Redesigning a minibinder against a bacterial transposase subunit

Our target was a bacterial transposase subunit: MPLQTTIERLREMRLRGMADALVRQQQQPELQSLSFEERLELLVDQEWLDRQNRRLARLLKEAKFRVAACMEDVDYQHPRGLDRTVMRSLAACQWVEYGQHILIVGPTGVGKTFIACALGNAACRHGYTVRYYRVPRLLAELATARVDGSLRRILNTLARTDVLILDDWGLAPISVAESRDLLEVIDDRTQARSTVIASQLPIETWHSVIGDATVADAILDRLVHGAHKLNLKRESMRKIANLQTSQSSMA

The starting binder was: MRSRLRRRIRSRLKKDGDNWYLVPTTRFDLGGTTFIRYTLYVFDIDDDDPDDFEIYTYFTTVS

Backbone model:
């Protein structure tokens, strides 16, 4: 192979897309009619695409999504209050560009985590940074970070993240100290960054879950006003099944 | 089509389903047929190396 040394050097220089494309060009005689400039363009295009793929893989990995979800996999066949037109609009990620929030509310098992992660996946595909947390775990991490001196670093990361997904909002009571940490996270992001919140609690009950009324007012003023609200629900037959299932699955 | 491809990939991968994504990345026409390029991203979510992942490409027709 007269180009074997060139292919090896491309790989050594971390130009694997070009190297692979060059190997394929040698195996495709139909490309022999292309000019040198056209063949070079194919090589460069392959490397460029491979780098975009690696960037997206990095964004998806760093987000730490709980569920590997895509907007294309959202199920509209079962009625749960999910509007196809609204979801198509949200998949375009203009809400991220404008720093708007999304609130996903509904009972356990209605698919809130899946939808939150699907929206985060869409944001990654538009080049935005995303981080997923379950609220009780995030608050525990902030408490640990306060003790070990890393709190400022974590808060700065959360403030710069384009989309922050907070799942299991209100699953556990939020203490006074925790509510202050949470306010700092949300306040740093106001009008600049987007937050997605998934909760089994109706929004009107969120004030009572936050352990300080003044802090609760500040948090909710920042999150709820002007947010996109997805109110999900189950069919009436699920109410009977949920009653039996929830009693049997309590661990 | 996406469901069939996802099942074929899952049967070949021995990892947890939450460690990979199947994403439609490109739509193009060839010979009057529209194709979708799917990209599969495979990684260990617990590994801190940001460059430790695998990427695979699949093509399907739009039906």
């Amino acid at each position: 192979m007269p180009l074997q040394t060139t292919i090896e050097r491309l790989r050594e220089m971390r130009l694997r897309g070009m190297a692979d494309a060059l190997v394929r060009q040698q195996q495709q005689p139909e490309l022999q009619s292309l000019s040198f400039e056209e063949r070079l363009e194919l090589l460069v295009d392959q490397e460029w695409l491979d780098r975009q793929n690696r960037r997206l893989a990095r964004l998806l990995k760093e987000a730490k999504f709980r569920v590997a979800a895509c907007m294309e996999d959202v199920d509209y066949q079962h009625p749960r209050g999910l509007d196809r037109t609204v979801m198509r609009s949200l998949a375009a990620c203009q809400w991220v560009e404008y720093g708007q929030h999304i609130l996903i509310v509904g009972p356990t098992g209605v698919g809130k985590t899946f939808i939150a992660c699907a929206l985060g996946n869409a944001a990654c595909r538009h080049g935005y940074t995303v981080r997923y947390y379950r609220v009780p775990r995030l608050l525990a991490e902030l408490a640990t970070a306060r003790v070990d001196g890393s709190l400022r670093r974590i808060l700065n990361t959360l403030a710069r993240t384009d989309v922050l997904i907070l799942d299991d909002w209100g699953l556990a009571p939020i203490s006074v100290a925790e509510s202050r940490d949470l306010l700092e996270v949300i306040d740093d992001r106001t009008q600049a960054r987007s937050t997605v919140i998934a909760s089994q609690l109706p929004i009107e009950t969120w004030h009572s879950v936050i352990g300080d009324a003044t802090v609760a007012d500040a948090i909710l003023d920042r999150l709820v006003h002007g947010a996109h609200k997805l109110n999900l629900k189950r069919e009436s037959m699920r109410k009977i099944a949920n009653l039996q299932t929830s009693q049997s699955s309590m661990a | 089509m996406r469901s069939r491809l996802r099942r074929r990939i899952r049967s070949r991968l021995k990892k947890d389903g939450d460690n990979w994504y199947l994403v439609p990345t490109t739509r193009f026409d060839l010979g009057g047929t529209t194709f979708i390029r799917y990209t599969l991203y495979v990684f260990d979510i617990d590994d801190d190396d940001p460059d430790d992942f695998e990427i695979y490409t699949y093509f399907t027709t739009v039906s």

All structures and binding outcomes here were computed, and none has been checked by experiment.

We began with L22K+D47V, which seemed, in the model, to bind less strongly than the starting sequence. The binder's Leu22 had only grazed the target, whereas its loop residue Asp47 had formed a salt bridge with target Lys61. Valine cannot pair with a charge, which may have mattered, but the variant could not be placed reliably. Neither change was kept.

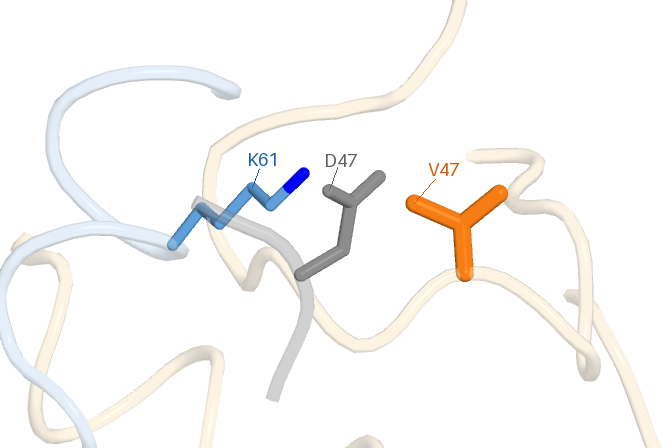
D47V near target Lys61, overlaid on the parent's pose, with the old side chain gray, the new one orange and target residues blue. Only one of the repeated predictions is pictured each time, with dashes for its possible hydrogen bonds; only those that persist from model to model count as bonds in the text.

In round two, with N19R included, the binder was predicted to far outbind the parent sequence, our best design so far. Asn19, on the binder's first strand, had made no lasting contact. The longer arginine hydrogen-bonded to the backbone of target Phe65 and Arg66 and lay against Val67 and Ala68. A loop's exposed carbonyls are natural partners for arginine, which probably explains the gain. We kept it.

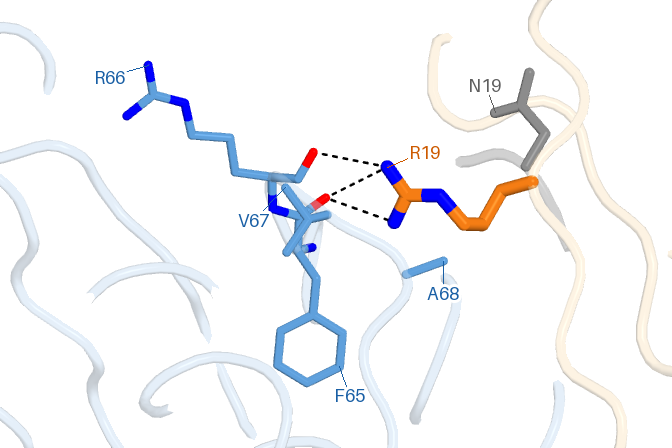
N19R beside target Phe65, Arg66, Val67 and Ala68.

Round three put Y21M on the binder, and predicted affinity fell sharply. Like the tyrosine, this first-strand methionine touched target Leu60 and Ala68, and it added Phe65 and Asn121. However, binder Arg19 lost its packing and Arg6 its salt bridge, so the rigid ring may have helped seat the binder. Tyr21 stayed.

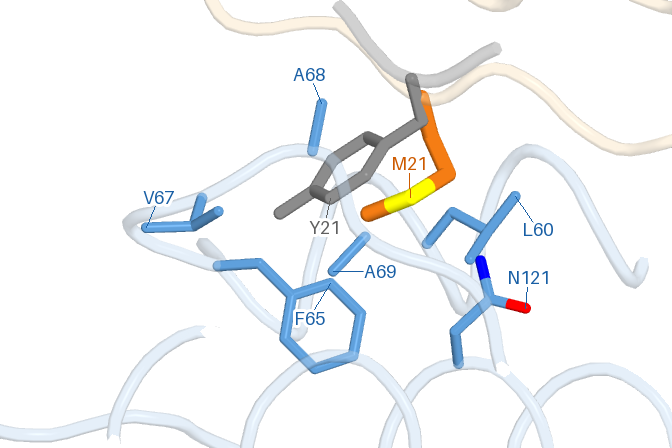
Y21M near target Leu60, Phe65, Ala68 and Asn121, with the parent overlaid on the new pose.

In round four, F43L weakened predicted binding and was dropped. On the second strand, leucine still met target Leu60 and Lys61, but the adjoining binder loop lost contacts with target Glu62 and Lys64. Perhaps the larger ring had supported that loop.

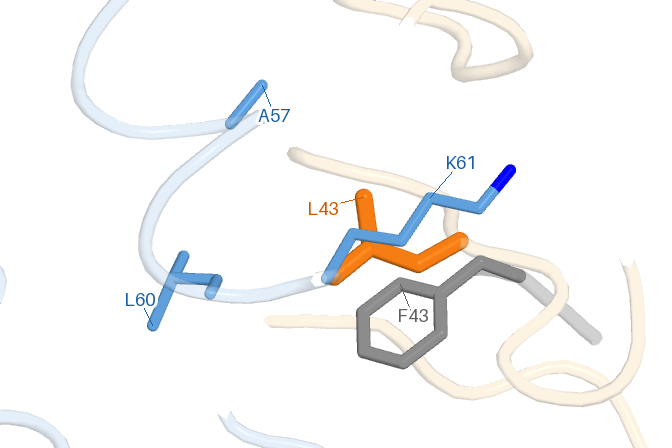
F43L beside target Ala57, Leu60 and Lys61.

Taken as a set, round five's Y21L+I45V+I55K appeared to strongly disfavor modeled binding, and we discarded it. No trustworthy pose emerged. In the parent sequence, Tyr21 had rested on target Leu60 and Ala68, Ile45 on Lys64, and Ile55 on Asn53, Arg54 and Ala57. Losing the ring or bringing lysine near target Arg54 could each have hurt.

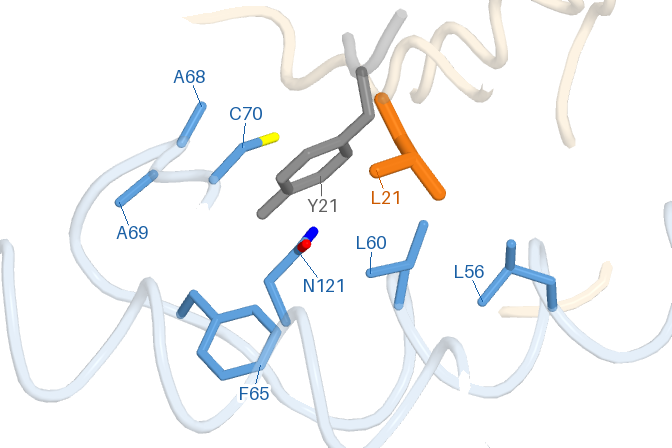
Y21L overlaid on the parent's pose, near target Leu60, Phe65 and Ala68.

Round six brought R2M+T25Q+D52N, which seemed to bind more strongly in the predictions and became the parent sequence. Where binder Thr25 had lacked a steady partner, the longer glutamine reached target Leu49 and hydrogen-bonded to Asn53. Binder Asn52 preserved a backbone hydrogen bond with target Lys61, while the salt bridges from binder positions 2 and 6 to target Asp73 disappeared. The glutamine is a plausible contributor, but it was never tested alone.

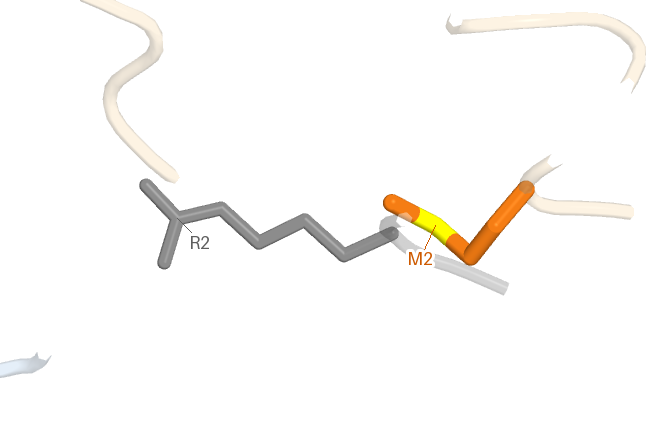
R2M, with the parent overlaid on the new pose and no target residue near enough to draw.

With M1G+V23R+L30M included in round seven, the binder was expected to outbind the parent sequence, and all three changes went forward. Unlike the leucine before it, first-strand Met30 settled against target Leu34, Glu38, Glu41 and Leu42. Flexible methionine may suit this mix of leucines and glutamate carbon chains. Binder Val23 had touched target Arg125; arginine instead met Leu56, although its charge sat near Arg125. Binder position 1 stayed out of contact, and the individual effects were not separated.

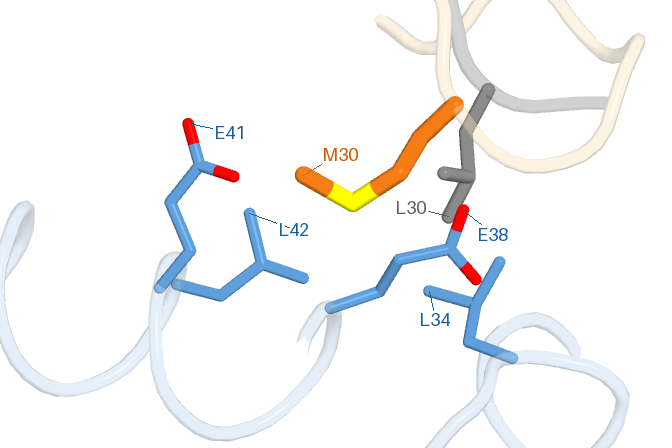
L30M among target Leu34, Glu38, Glu41 and Leu42, with the parent overlaid on the new pose.

Round eight placed Y41V on the second strand, and computed affinity dropped steeply. The tyrosine had hydrogen-bonded to target Asn53 and lain along Leu56 and Ala57. Valine has neither the reach nor the hydroxyl, a likely explanation, though the variant gave no dependable pose. We retained Tyr41.

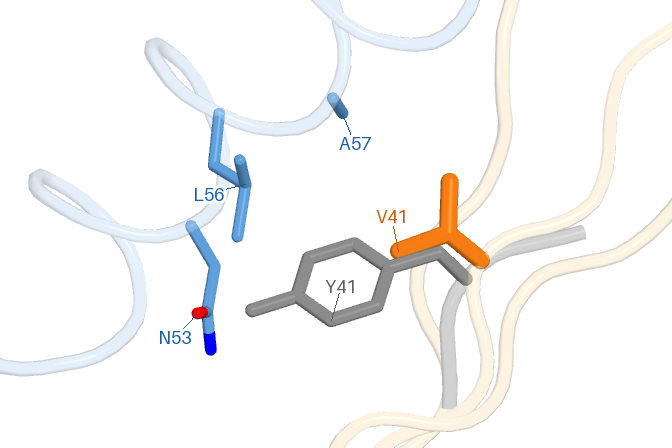
Y41V beside target Asn53, Leu56 and Ala57.

In round nine, M2Y+D18I improved predicted binding, and both changes were kept. Met2, on the binder's helix, had held no steady contact, whereas tyrosine leaned on target Glu72 and Asp73 and hydrogen-bonded to the latter. Binder Arg6 regained its salt bridge there, although Ile45 let go of target Lys64. Anchoring the helix may have helped. Binder position 18 had no steady partner either way, but an indirect effect remains possible.

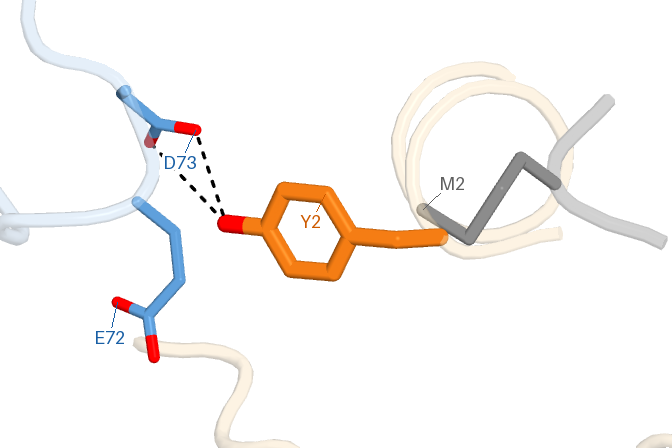
M2Y beside target Glu72 and Asp73, with the parent overlaid on the new pose.

Taken together, T39V+P50L+T57K in round ten appeared to disfavor predicted binding heavily and went no further. Thr57, on the binder's third strand, had hydrogen-bonded to target Gln46 and, through backbone, Gln28. Binder Pro50 had touched target Glu62, and Thr39 had only brushed Asn53. A long lysine may fit poorly in the threonine's place, but without a reliable pose that is conjecture.

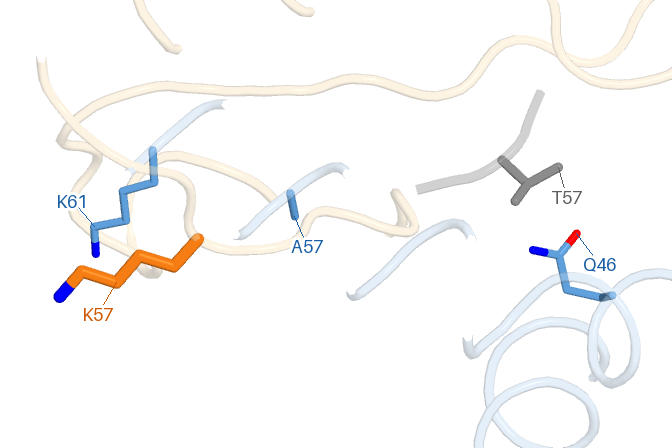
T57K overlaid on the parent's pose, with target Gln46, Ala57 and Lys61.

Round eleven's T26Y+Y41V+P50L variant seemed, by computation, to bind far less strongly than the parent sequence, and was set aside. Its placement was uncertain. Binder Thr26 had offered no stable contact to lose, while Pro50 had met target Glu62 and Tyr41 had spanned the target helix from Asn53 to Leu60. Since Y41V had been costly alone, it was the natural suspect.

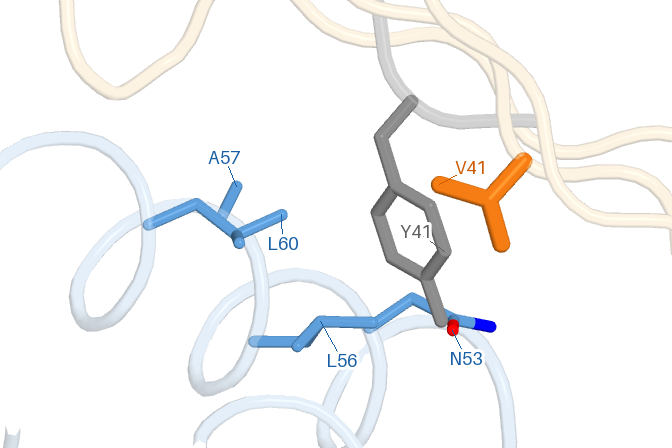
Y41V with target Asn53, Leu56, Ala57 and Leu60.

With R23A in place for round twelve, the binder was predicted to fall far short of the parent sequence. By now Arg23 had come to hydrogen-bond with target Gln52 and lie against Leu56 and Arg125. Alanine barely reached target Asn53, and binder Tyr2 lost its hold on target Glu72 and Asp73. Arginine's length and polar tip apparently outweighed the nearby like charge, so it stayed.

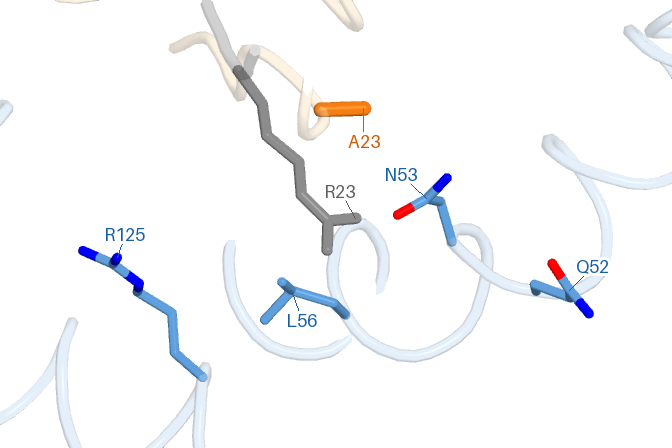
R23A among target Gln52, Asn53, Leu56 and Arg125.

Round thirteen introduced R19V+F43Y+Y58L, and predicted affinity decreased greatly. There was no credible pose to inspect, but valine could not reproduce Arg19's side-chain hydrogen bonds to the target loop. Binder Phe43, which had sat on target Leu60 and Lys61, also gained a hydroxyl, while Tyr58 had scarcely touched target Gln28. We could not apportion the loss and kept none of the changes.

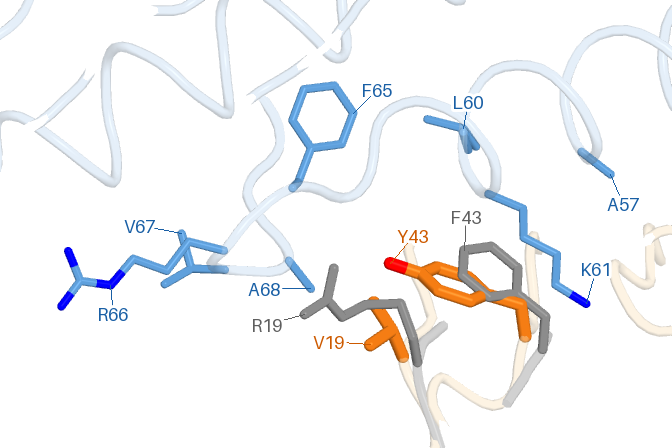
R19V+F43Y overlaid on the parent's pose, near target Leu60, Lys61 and Phe65 through Ala68.

In round fourteen, D49N+N52F greatly weakened modeled binding and was rejected. Both original loop residues had made backbone hydrogen bonds with target Lys61. Removing a negative charge near that lysine, or adding a bulky ring, might have unsettled the binder loop, but the modeled complex was too uncertain to tell.

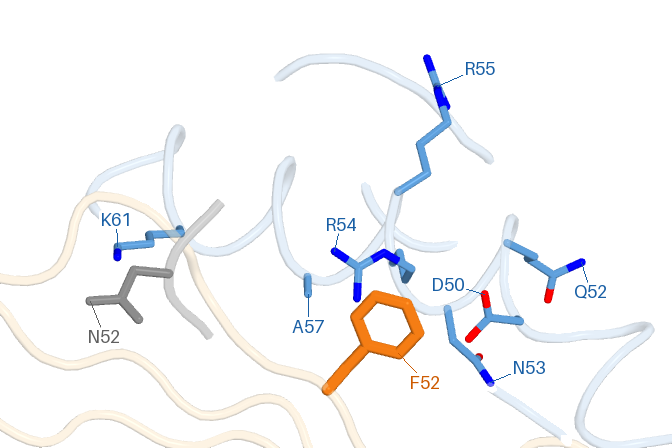
N52F overlaid on the parent's pose, with target residues including Arg54, Ala57 and Lys61.

As a group, round fifteen's L22Y+I45Q+D51E appeared strongly unfavorable for predicted binding and was not adopted. Binder Tyr22 pressed on target Cys70 and Glu72, where leucine had only skimmed the surface. Gln45 remained marginal, and Glu51 preserved the salt bridge to target Arg58. Binder Tyr2, however, lost target Glu72 and Asp73. The new ring may have displaced it, though the contacts do not establish that.

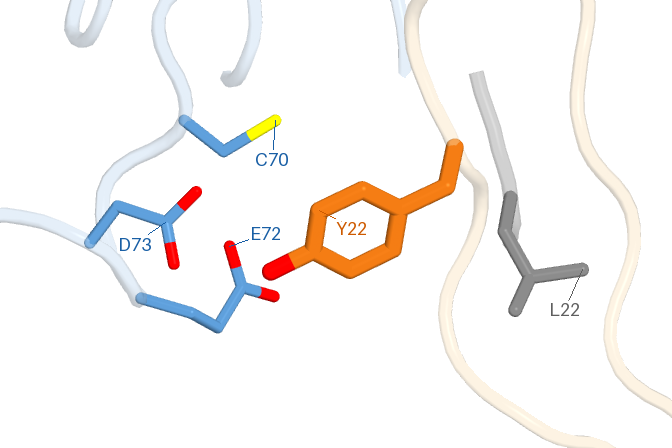
L22Y beside target Cys70, Glu72 and Asp73.

Round sixteen tried R23L+Y41V+P50L, which seemed in the model to bind less strongly, leaving the parent sequence in place. Binder Leu23 touched target Asn53 and Leu56 but lacked the hydrogen bond to Gln52. Val41 retained only target Ala57, and Tyr2 again came away. Binder Leu50 added target Lys61 alongside Glu62. Such new packing might explain why the loss was milder than in the other Y41V variants.

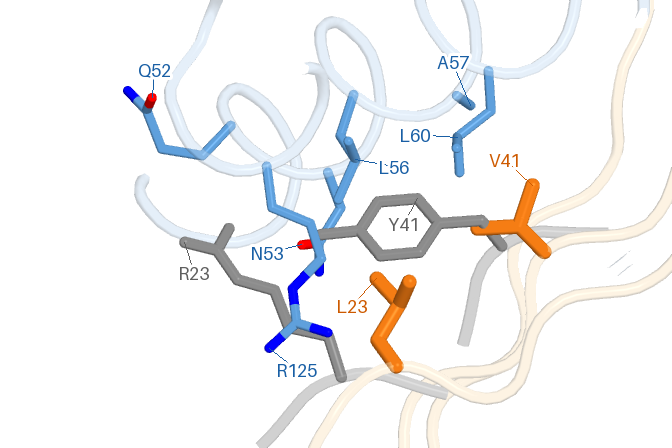
R23L+Y41V near target Gln52, Asn53, Leu56, Ala57, Leu60 and Arg125.

The best design overall came from round nine and was predicted to bind far better than the start, with a confidently modeled interface. It carried M1G+R2Y+D18I+N19R+V23R+T25Q+L30M+D52N, giving: GYSRLRRRIRSRLKKDGIRWYLRPQTRFDMGGTTFIRYTLYVFDIDDDDPDNFEIYTYFTTVS

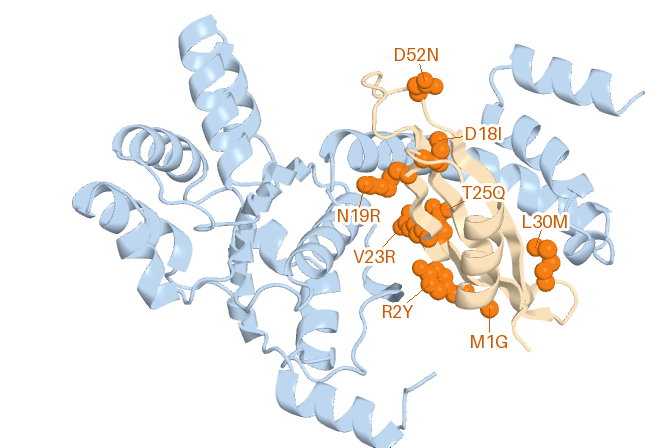
The final complex, with the target pale blue, the binder pale orange and side chains that differ from the start as orange spheres.

So what did this target want? The predictions favored aromatic rings at binder positions 21, 41 and 43, covering the target helix from Asn53 to Lys61 and nearby Ala68. They also favored long hydrogen-bond donors: Arg19 for the backbone of the target's loop, and Arg23 for its Gln52 and Leu56. Single changes supported each of these choices.

With less certainty, because they arrived in groups, the predictions favored binder Tyr2 at target Glu72 and Asp73, a polar Gln25 at Gln52 and Asn53, and a flexible, nonpolar Met30 at Leu34 and Leu42. The best design also retained an acidic loop facing target Arg58, Lys61 and Lys64, and a small, polar Thr57 at target Gln46. The predictions argued against trading the central rings for aliphatic side chains or shortening those two arginines, and, more tentatively, against stripping charge from the binder's loop or adding bulk at its positions 22 and 52.